The site on the DUF1330 domain-containing protein from Pseudomonas posed a problem of grip. It is mostly helical and rich in alanine, whose methyl group gives a partner little to hold, with larger apolar side chains and a few glutamines and acids scattered across it. All structures and binding effects described here were computed, and none has been tested by experiment.

The target sequence was: MGCAYVVGHFSVKDERKWEAYRAQVPATIDAFGGMIVFRGEKVRDLAGGCSEEGVVVIKFPDIEALNNWNASAMYQALIPLRQEASVMTLTAYQE

The starting binder, a 124-residue nanobody, was: QVQLQESGGGLVQAGGSLRLSCAASGRTFSIYFMGWFRQAPGKEREFVAAIFSIDDFTYDADSVKGRFAISRDNAKNTVYLQMNSLKPEDTAVYYCAAIGITYRGGRGSAKEYWGQGTQVTVSS

Predicted complex (target, then binder):
């Protein structure tokens, strides 16, 4: 089918751990053919509400690549650091 | 292809130490990650410690924080897991994992390699 996307909404709890996490994540994404296509900070809510302050969008060539990235030993090893560094929701979408 | 060989497991009394080794051979790819996972009987495999190629960043799971340390010898393509102050709950099969990346037309393709595992048994 078409490309797949991860949308992450996050708020940082620990800046040093967040920077460590951010430093390692791009290589895990690249390994599965993905790329970060957007990073942003919330300005305000236009309708409804999202409590988190930041957003990241990651594009993968298909849902299989996204699933393999998420299940990989490489990314799984970073999840404890992600959890110490931030409050984060990750959601997978498909075109 | 790459083969991973674990060694250093065995039986040890609580409070003791062991050092695990994981040697990589077959050098046909760039290794971007090497790490240790463990699986106790009846439980899911869980992360223990890893070393990443970017800045030799290391990270340990909370369950082993302060007791285990991962290190790497790049000349030998080997990672080590120093395990101190061992507890009965550390009893498990310990697996080494590595992620290699190959590039085709500028696009990364990851391959995940696993060793066969080494048994660590900590008696009370």
């Amino acid at each position: 089918m078409g490309c797949a996307y991860v949308v992450g909404h996050f708020s940082v709890k620990d800046e040093r751990k967040w920077e460590a996490y951010r430093a390692q994540v791009p290589a895990t994404i690249d390994a599965f053919g993905g790329m970060i296509v957007f990073r942003g900070e919330k300005v305000r809510d236009l309708a409804g509400g999202c409590s988190e302050e930041g957003v990241v969008v990651i594009k993968f060539p298909d849902i299989e690549a996204l699933n393999n990235w998420n299940a990989s030993a490489m990314y799984q090893a970073l999840i404890p650091l992600r959890q110490e560094a931030s409050v984060m929701t990750l959601t997978a979408y498909q075109e | 292809q790459v083969q991973l060989q674990e060694s250093g497991g065995g039986l040890v009394q609580a409070g003791g130490s062991l050092r695990l080794s994981c040697a990589a051979s077959g050098r046909t790819f760039s290794i971007y990650f090497m790490g240790w996972f463990r699986q106790a009987p009846g439980k899911e495999r869980e992360f223990v410690a890893a070393i990443f190629s970017i800045d030799d960043f290391t990270y340990d799971a909370d369950s082993v924080k302060g007791r285990f340390a991962i290190s790497r010898d790049n000349a030998k393509n080997t990672v080590y897991l120093q395990m101190n102050s061992l507890k009965p709950e550390d009893t498990a099969v310990y697996y080494c994992a590595a992620i290699g990346i190959t590039y085709r037309g500028g696009r990364g393709s990851a391959k995940e390699y696993w060793g066969q595992g080494t048994q660590v048994t900590v008696s009370s």

Residues are numbered sequentially along each chain, not by an antibody scheme. In the starting model, binder Y32, F33 and I99 gathered around target M74, while framework residues F37, F47 and W114 covered target A73 and A77. CDR2 lay across target Q24, L78 and L81, and CDR3 reached target D30, A31 and F32. Each mutant was made from the best binder so far, the incumbent, and compared with it.

Judged against the starting design, Y59K+I99V+R107N+G108Q conferred greatly diminished predicted binding. Binder Y59 had rested against target P80 and L81 and hydrogen-bonded to target E84 and the L81 backbone. Binder I99 had met target M74, R107 had met target P61, and G108 had skimmed the stretch around target A31. The mutant could not be placed reliably. Lysine might pair with an acid but would not replace the tyrosine ring, a plausible cost that could not be separated from the other mutations.

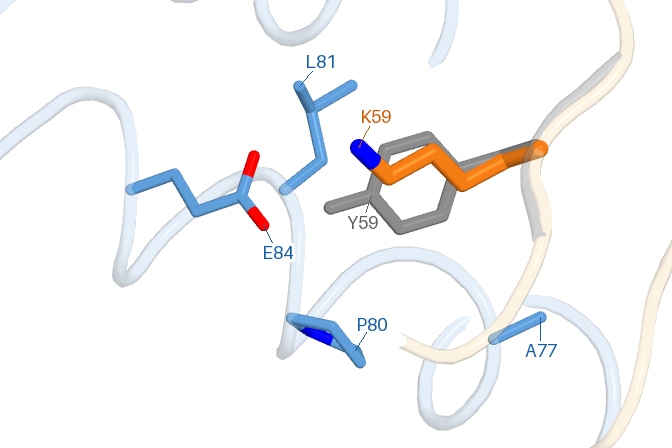
Y59K laid onto the earlier pose near target A77, P80, L81 and E84, with the old side chain gray, the new one orange and target residues blue. Here and below, any dashes link polar atoms that lie close in one sampled model; the text counts only contacts that most of the models share.

With I99T in place, the modelled binder appeared to outbind the incumbent by a wide margin. This CDR3 position lay against target M74 both before and after, but binder Y32 gained hydrogen bonds to the side chain and backbone of target Q24. Threonine keeps the branched shape of isoleucine while being smaller and more polar, which may have let Y32 settle differently. I99T was carried forward.

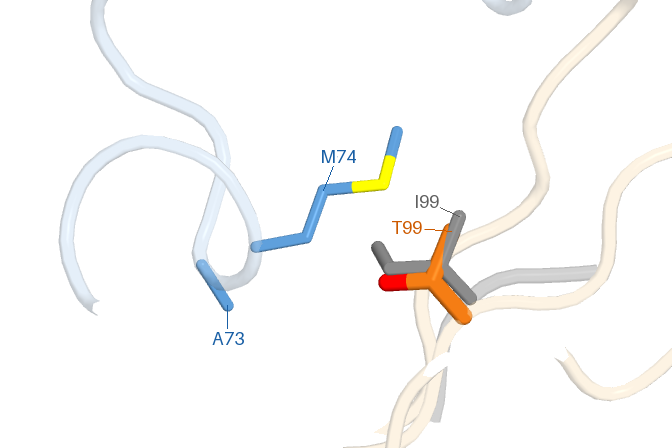
I99T beside target A73 and M74.

Against the incumbent, Y32R+F52V+S109R+A110Y was predicted to leave the nanobody a far poorer binder. No dependable complex emerged. The mutations removed the tyrosine bonded to target Q24 and the CDR2 ring that covered target Q24 and L78. In CDR3, S109 had only grazed target A31, but A110 had formed a backbone hydrogen bond with it and nestled against target F32, an approach that may leave too little room for tyrosine.

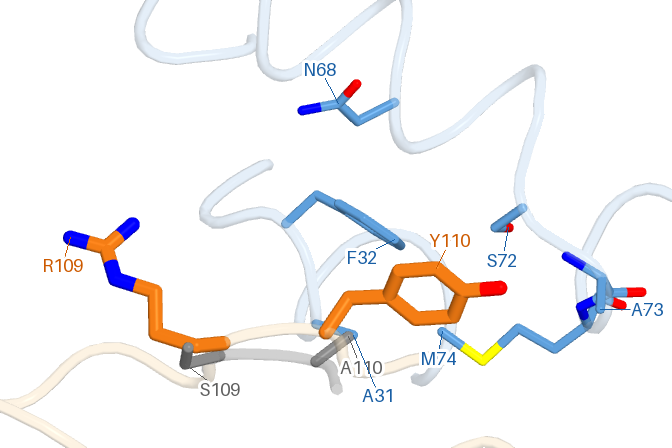
A110Y and S109R laid onto the earlier pose near target A31, F32, N68, S72, A73 and M74.

Relative to the incumbent, F33L conferred much weaker computed binding. In CDR1, F33 had spanned target A73, M74 and A77, and with leucine the binder found no well-defined position. Because leucine is also hydrophobic, the result suggested that the broad, flat ring mattered for covering these small alanines.

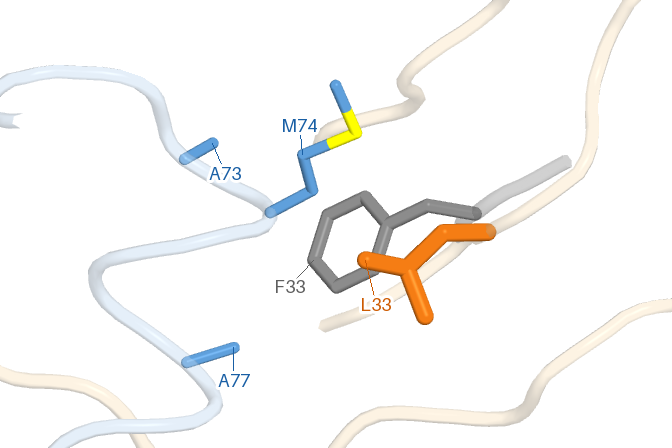
F33L laid onto the earlier pose beside target A73, M74 and A77.

With S30N+G100L+R104S+G108A in place, the binder appeared to outbind the incumbent in the prediction. Binder positions 30, 100 and 104 had no persistent target contact before or after. A108 settled against target D30, which glycine had only brushed, and binder I54 gained packing against target Q24. The added methyl group may have supplied contact and stiffened CDR3, although its contribution was not isolated. All four mutations were kept.

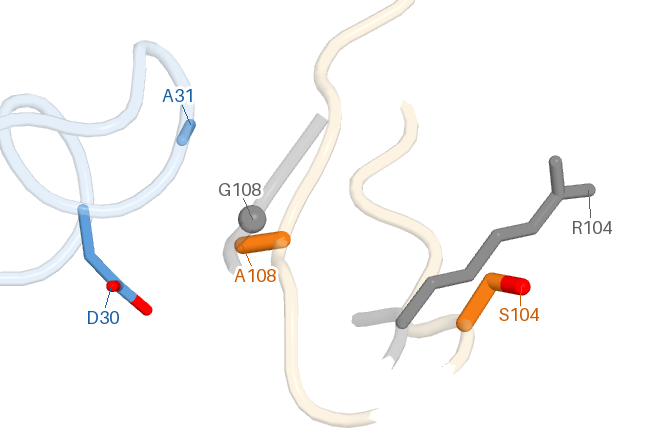
G108A and R104S with target D30 and A31.

Against this new incumbent, D55G+T58A+L100T+S104T was predicted to yield a poorer binder. None of these CDR2 and CDR3 positions engaged the target steadily in either form. Binder I54 lost its packing against target Q24, but the contacts otherwise offered no explanation.

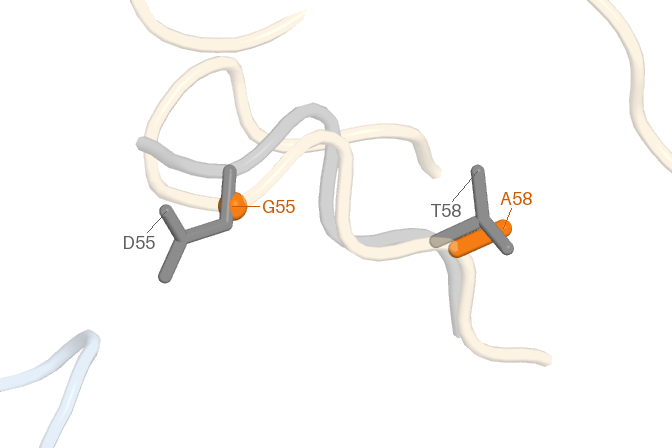
D55G and T58A, with no target residue close enough to be drawn.

Judged against the incumbent, R107K conferred essentially no change in predicted binding. By this stage, the CDR3 arginine had no lasting contact with the target, and lysine made none either. Exchanging one positive side chain for another at an unengaged position would be expected to matter little, and R107 was retained.

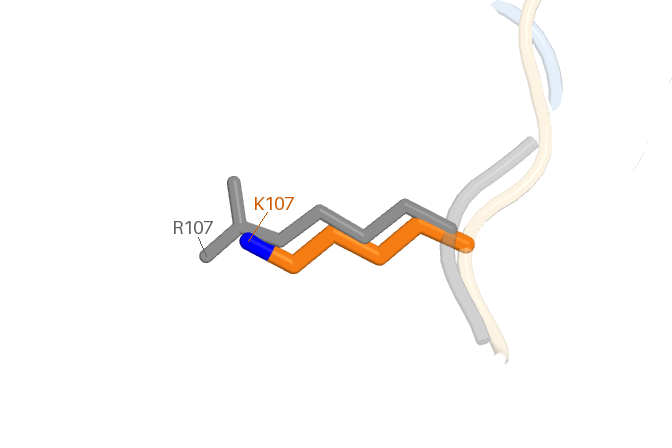
R107K, with no target residue near enough to be shown.

With F33L+F52H+Y103D+A108V in place, the modelled binder appeared to underperform the incumbent severely. Binder L33 still reached target A73 and A77 but lost M74, while H52 only grazed target Q24 and no longer covered L78. Binder D103 gave up a faint contact with target D30, whose charge it shared, and V108 shifted from target D30 to A31. Binder Y32 also lost its hydrogen bonds to target Q24. New contacts from binder F37 and Y59 evidently did not compensate.

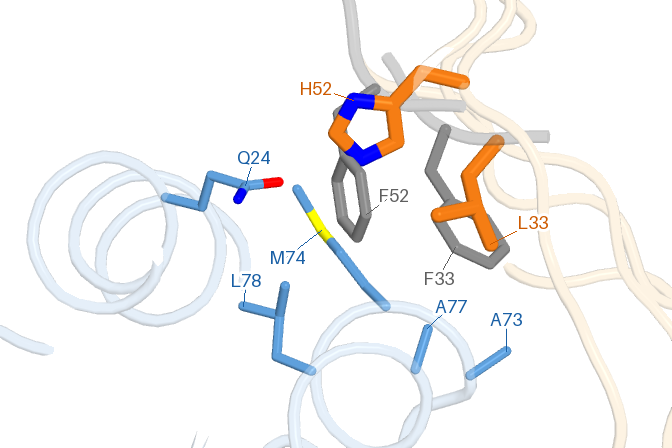
F33L and F52H with target Q24, A73, M74, A77 and L78.

Against the incumbent, F33D+F52T+Y59R+Y103R was predicted to leave a much poorer binder. The mutant had no trustworthy placement, so its new contacts were unknown. Binder Y103 had scarcely met target D30, but the other three rings had covered an apolar strip running from target A73 to L81. Replacing them with charged or polar groups probably sacrificed packing and made burial away from water costly.

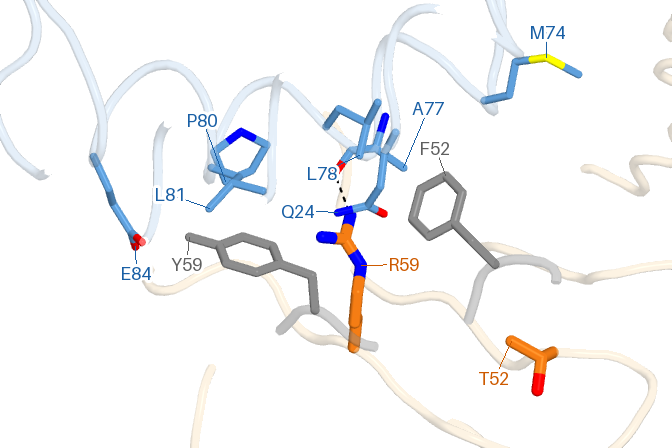
Y59R and F52T with target Q24, M74, A77, L78, P80, L81 and E84.

Compared with the incumbent, F33Y conferred sharply diminished binding in the model. Tyrosine kept the contacts with target A73, M74 and A77. Binder Y59 and Y103 even gained hydrogen bonds, although I54 lost its packing against target Q24. These changes did not account for so large a drop. One possibility was that the added hydroxyl sat in apolar surroundings without a partner.

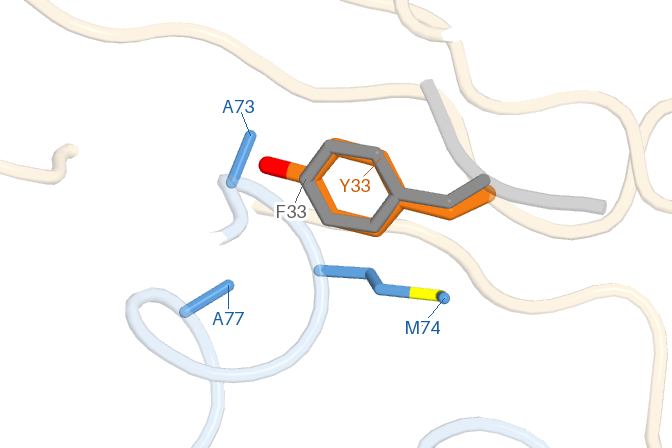
F33Y beside target A73, M74 and A77.

With F52T+I54V+F57Y+E112D in place, the binder appeared to fall far below the incumbent in predicted binding. Its position on the target became uncertain. Binder F52, I54 and F57 had converged on target Q24, with the rings also covering target A20, L78 and L81, and E112 had hydrogen-bonded to the backbone of target A73. Shorter side chains at 52, 54 and 112 may have loosened both regions at once.

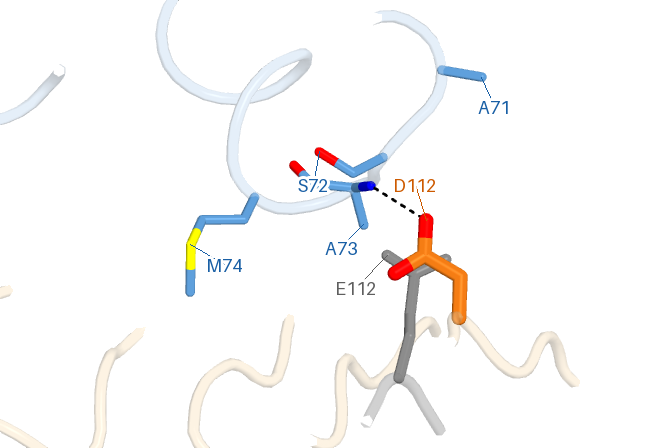
E112D with target A71, S72, A73 and M74.

Against the incumbent, E112T was predicted to make the nanobody a far weaker binder. The CDR3 glutamate had both leaned on target A73 and bonded to its backbone, whereas threonine hardly reached it. A hydrogen bond gained between binder Y59 and the target L81 backbone did not offset this. Glutamate's length and carboxylate probably suited it to accept a bond from a backbone amide exposed at the start of the helix.

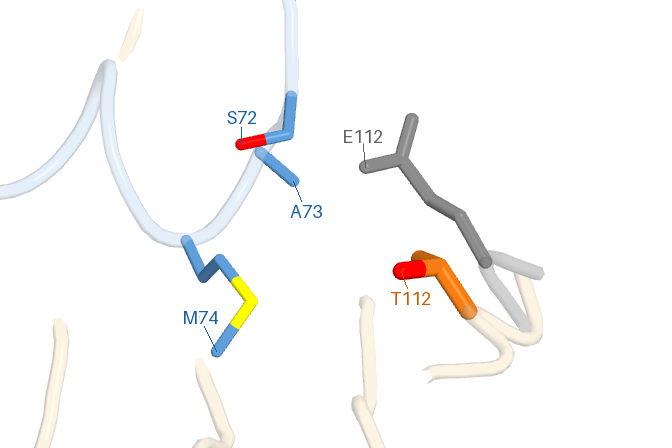
E112T beside target S72, A73 and M74.

Judged against the incumbent, Y32A+F33S+F52D+E112D conferred greatly reduced computed binding. No credible arrangement of the complex was found. The mutations stripped away rings that had covered target M74, A77 and L78, removed the hydroxyl available to target Q24, and shortened the reach toward target A73. Any of these losses could have contributed.

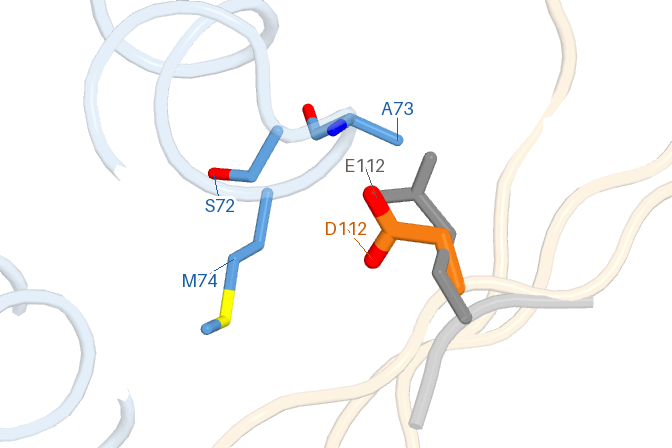
E112D laid onto the earlier pose near target S72, A73 and M74.

With F52Y+F57G+Y59L+Y103S in place, the modelled binder appeared to trail the incumbent by a wide margin, and its orientation was unresolved. Glycine left nothing to cover target A20, Q24 and L81 as F57 had, and leucine could not reproduce the bond from Y59 to target E84. These were plausible costs, although effects of the added hydroxyl at binder position 52 or the smaller residue at 103 could not be excluded.

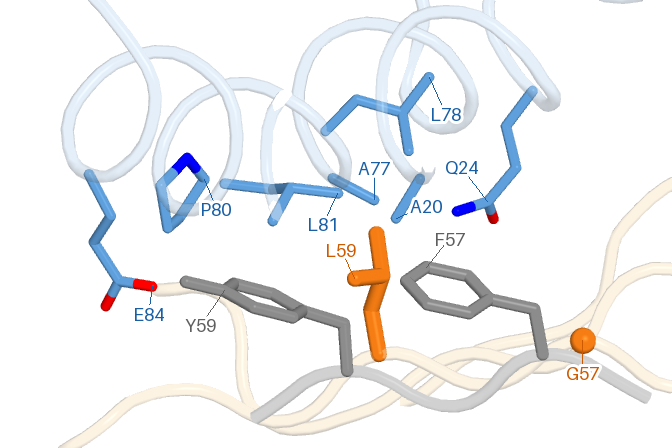
Y59L and F57G with target A20, Q24, A77, L78, P80, L81 and E84.

Against the incumbent, F33V+F52Q+F57I+S109Y was predicted to produce a far poorer binder. The model did not settle on a binding mode. The phenylalanines had covered target A20 and Q24 and much of the stretch from target A73 to L81, and their smaller replacements probably could not fill the same space, even where they remained hydrophobic. S109Y also added bulk where serine had only skimmed target A31.

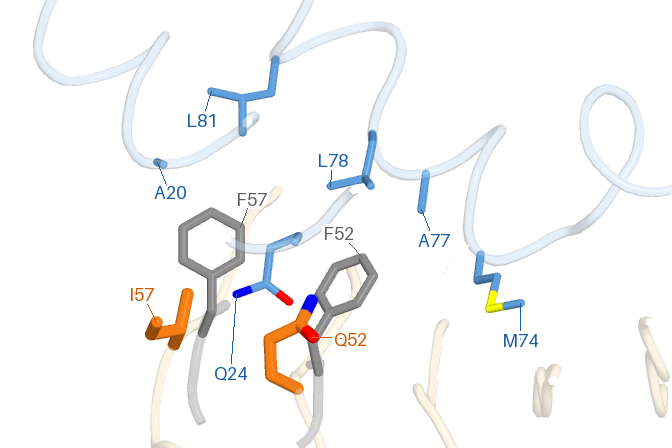
F52Q and F57I laid onto the earlier pose near target A20, Q24, M74, A77, L78 and L81.

Relative to the incumbent, F29S+D55G+T58A+Y103R conferred improved predicted binding. In CDR3, R103 formed a salt bridge with target D30, which tyrosine had only brushed, while binder positions 29, 55 and 58 remained without steady contact. Binder Y32 gained packing against target T28 and Y59 bonded to the target L81 backbone, although I54 lost its packing against target Q24. The charge pair was the most direct explanation, but no mutant tested it alone. D55G, T58A and Y103R had all appeared in losing mutants, showing that a combination's result need not apply to each member. All four mutations were kept.

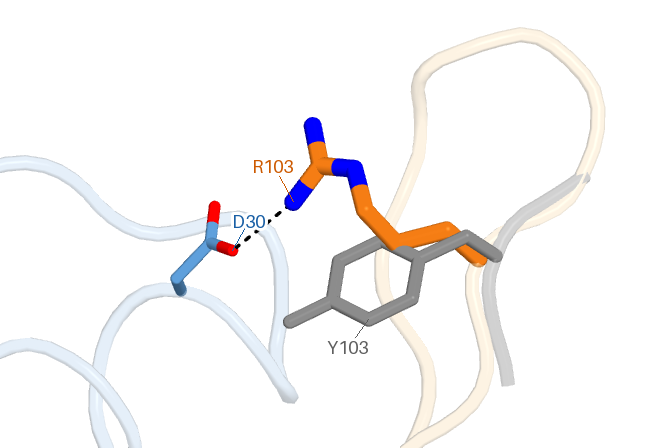
Y103R beside target D30.

This mutant was the best design overall and was predicted to bind far better than the start, with a confidently modelled interface. It carried F29S+S30N+D55G+T58A+I99T+G100L+Y103R+R104S+G108A.

Its sequence was: QVQLQESGGGLVQAGGSLRLSCAASGRTSNIYFMGWFRQAPGKEREFVAAIFSIGDFAYDADSVKGRFAISRDNAKNTVYLQMNSLKPEDTAVYYCAATLITRSGGRASAKEYWGQGTQVTVSS

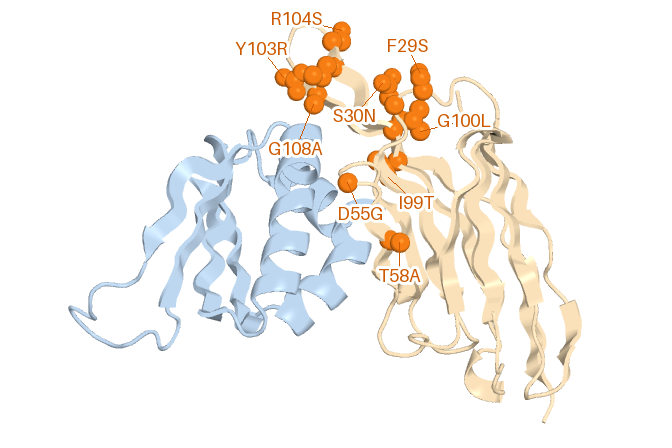
The whole final complex, with the target pale blue, the binder pale orange and side chains that differ from the start as orange spheres.

Taken together, the predictions favored a binder that laid aromatic rings over the target's apolar helical surface. The clearest case was phenylalanine at binder position 33, over target A73, M74 and A77, where neither leucine nor tyrosine substituted. Binder Y32, F52, F57 and Y59 extended this cover, with the tyrosines bonding to target Q24 and E84, although these positions were changed only in combinations. Framework F37, F47 and W114 also made contact but were never varied.

In CDR3, single mutations supported threonine over isoleucine at 99, beside target M74, and glutamate over threonine at 112, reaching the target A73 backbone. With less certainty, the predictions favored alanines at binder positions 108 and 110 and an arginine at 103 facing target D30. They disfavored exchanging the central rings for small or charged residues, adding a hydroxyl at 33, and shortening the side chain at 112.